# Mutating a nanobody against the regulator protein FrmR

FrmR is a bacterial transcriptional repressor that senses formaldehyde.

Target sequence: MPHSAEDKQRAITRLRRIRGQAEALERAVEAGSDCAPILQQLAAMRGAVHGLMTDLLDSHVRETLMAQPSAAPQALDETLTLLRSYLK

Its binding site lay on helices, with one stretch running from Arg10 to Arg27 and another from Gln40 to Asp55. The binder was a nanobody, numbered here sequentially along its chain.

Starting binder sequence: QVKLEESGGGLVQAGGSLRLSCAASGSVSSIRDIGWFRQAPGKEREFVADITWRENIIYYADSVKGRFTIYRDNYKNTVYLQMNSLKPEDTAVYYCNADDKTTSALYWGQGTQVTVSS

The two are predicted to dock like this:
């Protein structure tokens, strides 16, 4: 979970964006929009969700590794880089 | 890596219009979305509108739908927020924000004041 106020605010910003996207998608479905535009909107929303997941994972790994007295900062950065590559 | 510059704020009477601009520079190919948030005194920053950088998929908060229009000029790397039928409750500092698809970074503009007098 994000500990810093900055990390928390960044996550909340991403959540507020995702919520706005979901509300717009709901209205598009109610209006009877065609399937292709709906799928395009879903794909864009998936990208925003992926960004939030990456951000939260970065925060979690950084907090977990920095709680260890012997953790090396270089090892933390390498671990975050690897995890980001799997999440792409 | 991404720099955002806002402009277009000002003082306007209720019912009036303003157009905000958000010019993006730097690593603009890494942008996923550019959006607008606003913050009134004593309130939390709230979502206003968003546009995806390449797909032009547009989202609005319920409070501004029908009055505000977000759009992009691909030639200028600039996102606009056309604000019509302005109300005193639209008074706030407006910030543009870019979400980066290659990092966990969010980029903010400096903010531009919009004041709507009754």
């Amino acid at each position: 979970m994000p500990h810093s106020a900055e990390d928390k605010q960044r996550a909340i910003t991403r959540l507020r964006r995702i919520r706005g996207q979901a509300e717009a998608l709901e209205r598009a479905v109610e209006a009877g929009s065609d399937c292709a535009p709906i799928l395009q909107q879903l794909a864009a929303m998936r990208g925003a969700v992926h960004g939030l997941m990456t951000d939260l994972l970065d925060s979690h790994v950084r907090e977990t590794l920095m709680a260890q007295p012997s953790a090396a900062p270089q090892a933390l950065d390498e671990t975050l880089t690897l995890l980001r590559s799997y999440l792409k | 890596q991404v720099k955002l510059e806002e402009s277009g704020g000002g003082l306007v009477q209720a019912g009036g219009s303003l157009r905000l601009s958000c010019a993006a520079s730097g690593s603009v190919s890494s942008i996923r979305d550019i959006g607008w948030f606003r913050q009134a005194p004593g309130k939390e920053r709230e979502f206003v509108a968003d546009i995806t950088w390449r797909e032009n998929i547009i989202y609005y908060a319920d409070s501004v739908k029908g009055r505000f229009t977000i759009y992009r000029d691909n030639y200028k790397n600039t996102v606009y927020l056309q604000m019509n039928s302005l109300k005193p409750e639209d008074t706030a500092v407006y910030y543009c924000n870019a979400d980066d698809k290659t990092t966990s970074a969010l980029y903010w503009g400096q903010g531009t004041q919009v004041t709507v007098s009754s």

All structures and binding effects described here were computed, not measured. Each trial mutated the best binder so far, called the reference.

## Trial 1: aspartate 99 to tyrosine

Applied to the starting design, aspartate 99 to tyrosine was predicted to disfavor binding. In CDR3, Asp99 had formed a salt bridge with the target's Arg14. The variant could not be placed reliably, but a neutral ring cannot pair charges, which may explain the loss. Asp99 stayed.

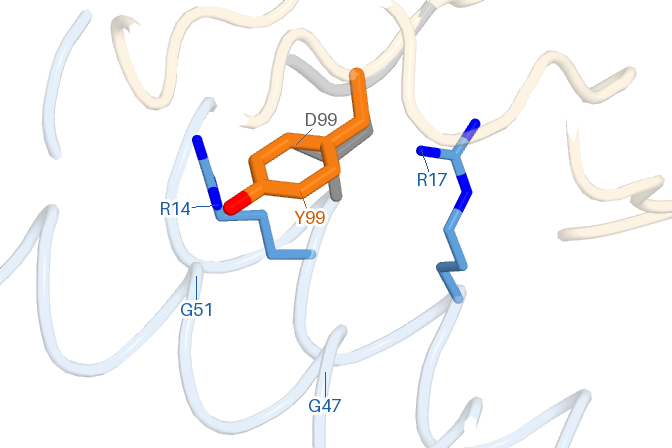
Aspartate 99 to tyrosine near the target's Arg14 and Arg17, with the old side chain gray, the new one orange and target residues blue. Here and below, any dashes link polar atoms that lie close in one sampled model; a bond that most other predictions lack is treated as absent in the text.

## Trial 2: aspartate 33 to asparagine

With aspartate 33 changed to asparagine, predicted binding improved. Asp33, in CDR1, had made a salt bridge with the target's Arg17 and a hydrogen bond to its Gln21. Asparagine only grazed both, while framework Glu44 gained packing against the target's Arg16.

These contacts did not readily explain the gain. Perhaps partly burying the aspartate's charge cost more than its bonds repaid. This variant became the reference.

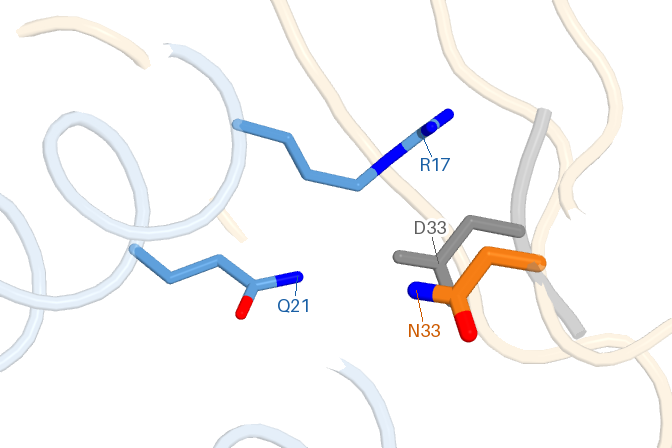
Aspartate 33 to asparagine beside the target's Arg17 and Gln21.

## Trial 3: serine 104 to asparagine

The binder carrying serine 104 to asparagine was predicted to bind more strongly than the reference. Ser104, in CDR3, had contacted the target's Arg10, Arg14, Asp55 and Asp58. Asparagine kept the backbone hydrogen bond to Arg14 and traded the other contacts for packing on the target's Thr54 and a hydrogen bond to its Gly51 backbone. The longer amide plausibly fitted that helix better, and it was carried forward.

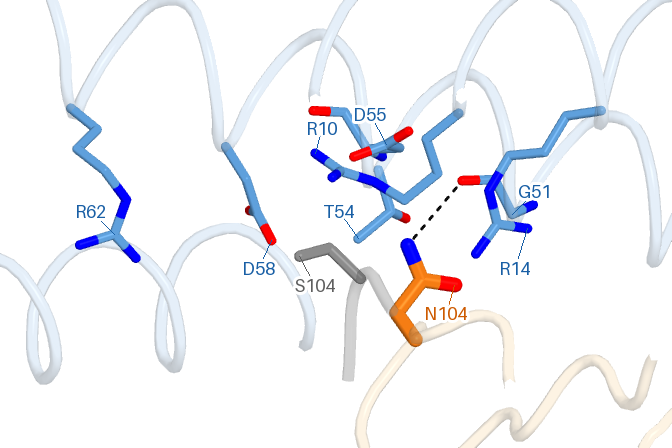
Serine 104 to asparagine among the target's Arg14, Gly51, Thr54 and Asp58.

## Trial 4: aspartate 50 to tryptophan

Aspartate 50 to tryptophan greatly destabilized the modelled complex. Asp50, in CDR2, had formed a salt bridge with the target's Arg17 and a hydrogen bond to its Gln21. No dependable pose emerged for the variant. A bulky, uncharged indole was probably a poor substitute in this polar cluster, and Asp50 remained.

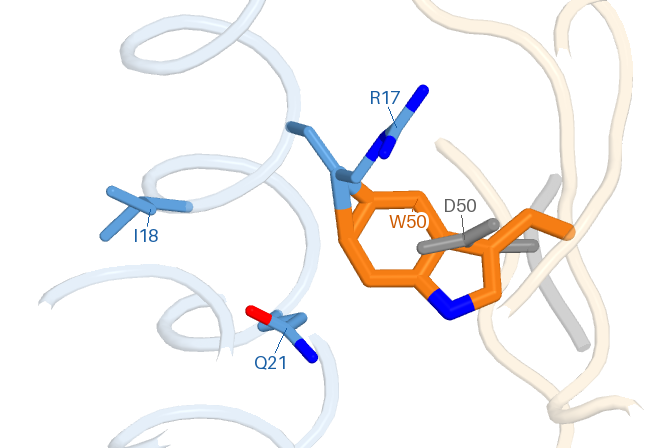
Aspartate 50 to tryptophan near the target's Arg17 and Gln21.

## Trial 5: tyrosine 59 to arginine

Applied to the reference, tyrosine 59 to arginine was predicted to disfavor binding strongly. This CDR2 tyrosine had rested against the target's Gln21, Ala24 and Gln41 and hydrogen-bonded to the Gln41 backbone. The variant's placement was uncertain. Exchanging a flat ring for a flexible cation near an arginine-rich helix may have hurt, and Tyr59 was retained.

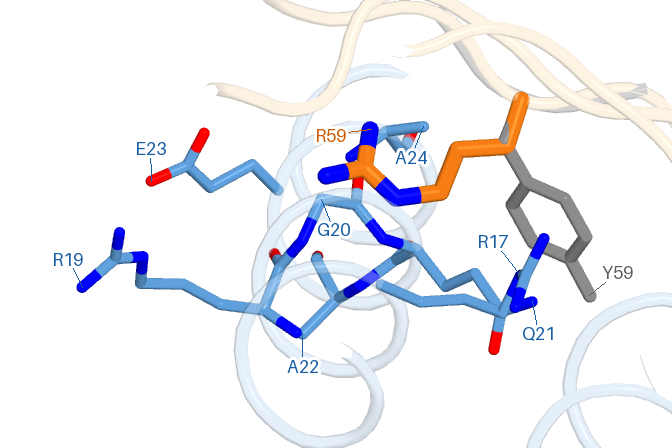
Tyrosine 59 to arginine, laid onto the earlier design's pose, near the target's Gly20, Gln21 and Ala24.

## Trial 6: leucine 106 to serine

With leucine 106 changed to serine, predicted binding deteriorated. Leu106, in CDR3, had packed against the target's Arg10, Thr13 and Arg14, whereas serine reached only Arg10. Nearby, the binder's Ala105 gained a backbone hydrogen bond to Arg14, but Asn104 lost its bond to the target's Gly51. Arginines have nonpolar stems, which leucine probably covered better. Leu106 stayed.

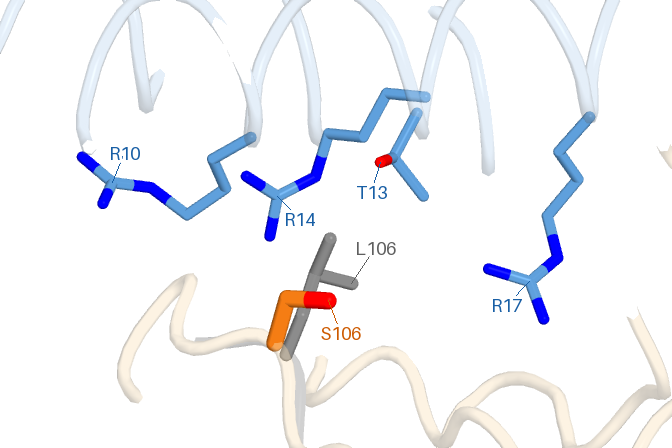
Leucine 106 to serine beside the target's Arg10, Thr13 and Arg14.

## Trial 7: glycine 35 to alanine and leucine 106 to serine

The binder combining glycine 35 to alanine with leucine 106 to serine was predicted to bind far more weakly than the reference. Gly35, in CDR1, had just brushed the target's Arg17, and the variant gave no trustworthy pose. Because Ser106 alone had cost less, the alanine apparently added to the loss, perhaps by crowding Arg17. Neither mutation was kept.

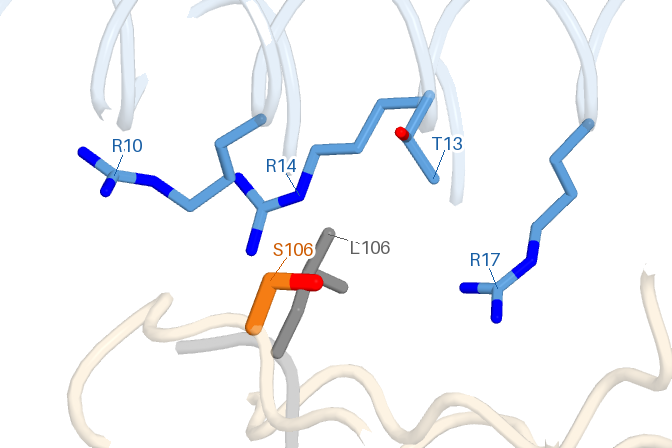
Leucine 106 to serine in the double mutant, near the target's Arg10, Thr13, Arg14 and Arg17.

## Trial 8: asparagine 33 to phenylalanine and arginine 54 to serine

Together, asparagine 33 to phenylalanine and arginine 54 to serine greatly stabilized the modelled complex. Where Asn33 had made only glancing contact, phenylalanine packed against the target's Arg17, Gln21, Ala44 and Ala48, spanning both helical stretches. Position 54, in CDR2, made no lasting contact as either residue. Elsewhere, the binder's Ile58 gained a backbone hydrogen bond to the target's Gln41, while Arg32 lost its bond to the target's Gly47.

A ring suits small alanines and an arginine's flat face, but this trial could not apportion credit between the mutations. Both entered the reference.

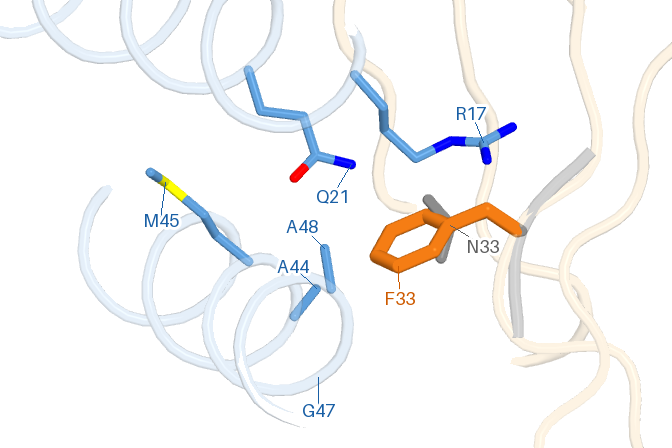
Asparagine 33 to phenylalanine among the target's Arg17, Gln21, Ala44 and Ala48.

## Trial 9: phenylalanine 33 to aspartate

Applied to the new reference, phenylalanine 33 to aspartate was predicted to disfavor binding strongly. The original salt bridge to the target's Arg17 returned, but the ring's broad packing vanished. Since Ser54 was present in both designs, this comparison isolated position 33 and suggested that covering the patch was worth more than pairing a charge there. Phe33 remained.

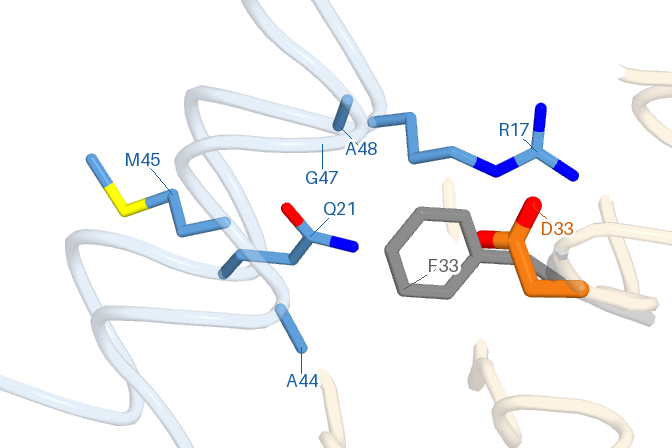
Phenylalanine 33 to aspartate among the target's Arg17, Gln21, Ala44 and Ala48.

## Trial 10: aspartate 50 to methionine

With aspartate 50 changed to methionine, predicted binding deteriorated sharply. Methionine touched the target's Arg17 and Gln21 but supplied neither the salt bridge nor the hydrogen bond, and the binder's Arg32, Phe33 and Phe37 each lost some packing. Its Asp99 gained a salt bridge to Arg17, evidently without compensating. Position 50 seemed to need more than contact alone, and Asp50 stayed.

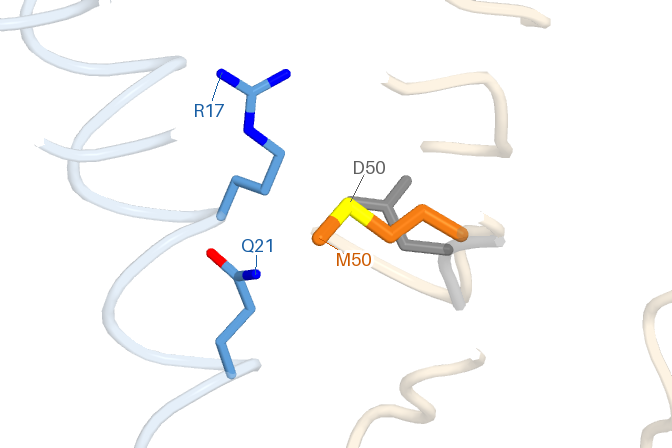
Aspartate 50 to methionine beside the target's Arg17 and Gln21.

## Trial 11: asparagine 97 to tyrosine

The binder carrying asparagine 97 to tyrosine was predicted to bind far more weakly than the reference. Asn97, in CDR3, had hydrogen-bonded to the target's Arg17, which tyrosine scarcely met. The binder's Phe33 also lost contact with the target's Gln21, and Phe37 with Arg17. The larger ring probably disturbed the fit around that arginine, and Asn97 was retained.

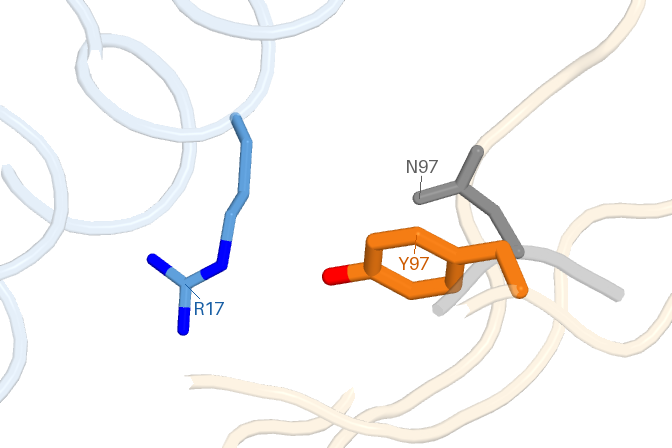
Asparagine 97 to tyrosine beside the target's Arg17.

## Trial 12: isoleucine 58 to valine

Isoleucine 58 to valine left the modelled complex about as stable as before. This CDR2 residue hydrogen-bonded to the target's Gln41 through its own backbone, and valine did the same. The shorter side chain seemed immaterial, and the reference kept Ile58.

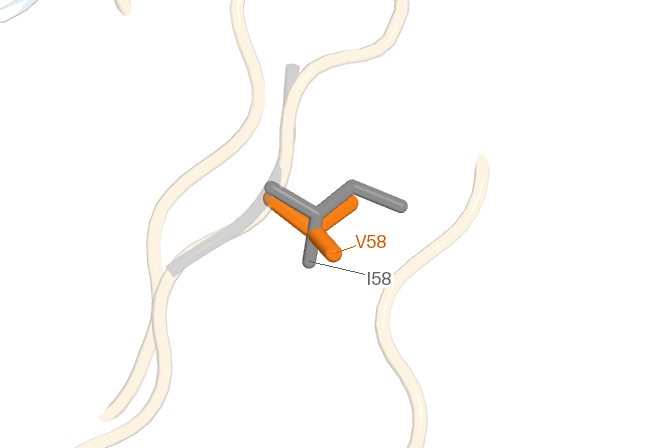
Isoleucine 58 to valine, with no target residue near enough to be drawn.

## Trial 13: aspartate 50 to glutamine and isoleucine 57 to tryptophan

Applied together, aspartate 50 to glutamine and isoleucine 57 to tryptophan were predicted to disfavor binding strongly. Gln50 hydrogen-bonded to the target's Arg17 but lacked the salt bridge and the bond to Gln21. In CDR2, Trp57 kept isoleucine's packing on the target's Gln40 and Gln41 but exchanged Ala44 for Pro37. The binder's Ile58 and Tyr59 both lost hydrogen bonds to Gln41.

The missing charge, the added bulk or both could have been responsible. Neither mutation was adopted.

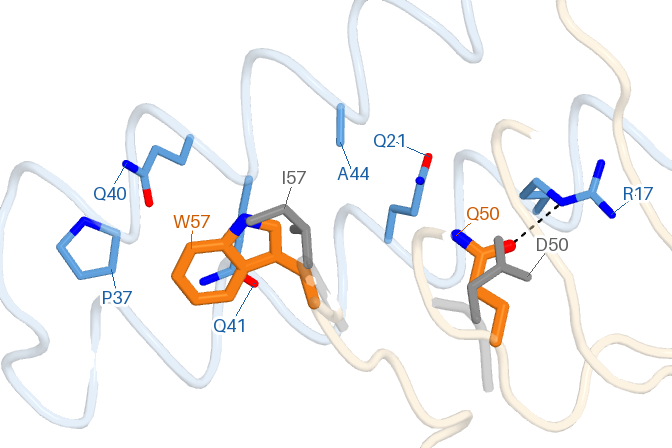
Isoleucine 57 to tryptophan and aspartate 50 to glutamine, with the target's Arg17, Gln21, Pro37, Gln40 and Gln41.

## Trial 14: isoleucine 57 to glutamine

With isoleucine 57 changed to glutamine, predicted binding held roughly steady. Both side chains lay against the target's Gln40, Gln41 and Ala44, suggesting that this partly polar patch accepted a medium-sized residue of either character. Ile57 stayed.

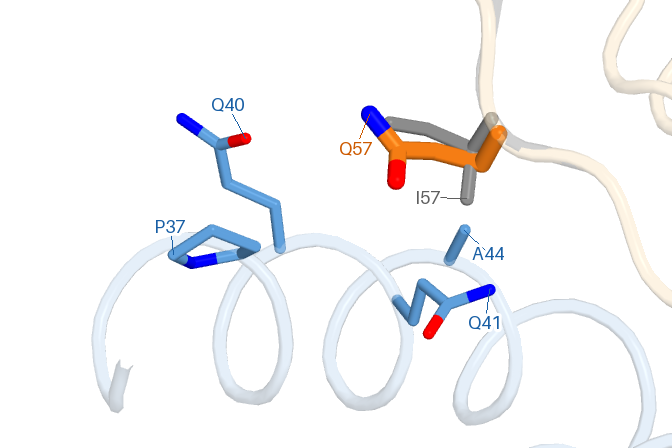
Isoleucine 57 to glutamine beside the target's Gln40, Gln41 and Ala44.

## Trial 15: arginine 32 to tyrosine

The binder carrying arginine 32 to tyrosine was predicted to bind more weakly than the reference. Arg32, in CDR1, had packed on the target's Gly47 while lying close to its like-charged Arg14. Tyrosine removed that charge, kept the packing and added a hydrogen bond to the target's Ala44 backbone. These seemingly helpful changes left the loss unexplained. Arg32 remained.

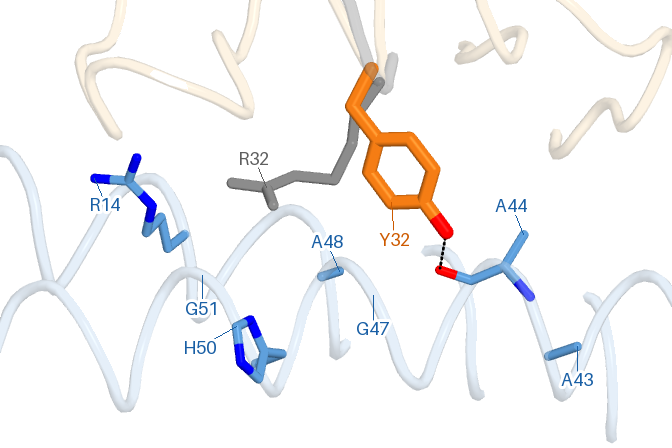
Arginine 32 to tyrosine near the target's Arg14, Ala44 and Gly47.

## Trial 16: isoleucine 58 to asparagine

Isoleucine 58 to asparagine left the modelled complex's stability essentially unchanged. Like valine, asparagine preserved the backbone hydrogen bond to the target's Gln41, again implying that the side chain contributed little. Ile58 was retained.

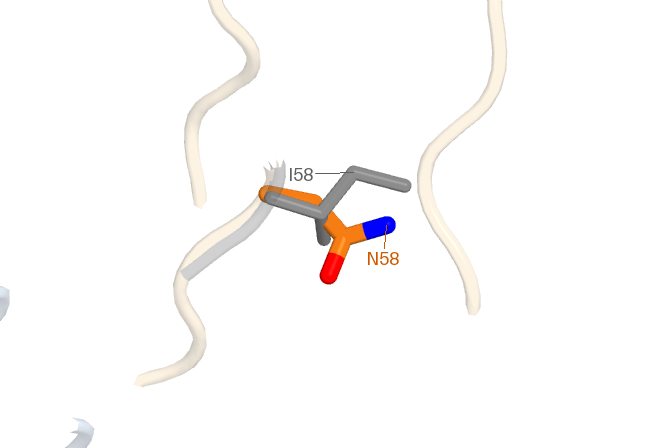
Isoleucine 58 to asparagine, with no target residue near enough to be drawn.

## The final design

The best design was the one from trial 8, which differed from the start by Phe33, Ser54 and Asn104. Its interface was modelled with confidence, and its predicted binding was far better than the starting binder's.

Final binder sequence: QVKLEESGGGLVQAGGSLRLSCAASGSVSSIRFIGWFRQAPGKEREFVADITWSENIIYYADSVKGRFTIYRDNYKNTVYLQMNSLKPEDTAVYYCNADDKTTNALYWGQGTQVTVSS

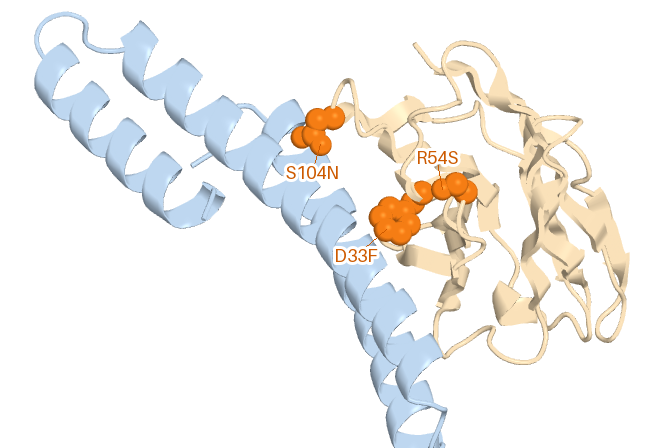
The whole final complex, with the target pale blue, the binder pale orange and side chains that differ from the start as orange spheres.

## What FrmR wants from a binder

The predictions favored a mixture of polar bonds and packing around the target's Arg17: an acid at binder position 50, a small amide at 97, and an aromatic ring at 33 reaching across to the target's Ala44 and Ala48. They also favored the binder's Asp99 opposite the target's Arg14, Leu106 over its Arg10, Thr13 and Arg14, Asn104 against its Gly51 and Thr54, and Tyr59 between its Gln21 and Gln41. Framework contacts with the target's Thr13, Arg16 and Arg27 persisted but went untested.

On the binder, position 58 tolerated valine or asparagine, and 57 tolerated glutamine. The predictions argued against removing the charge at 50 or 99, placing aspartate at 33 or arginine at 59, shrinking 106 to serine, putting tyrosine at 32 or 97 and, less certainly, enlarging Gly35.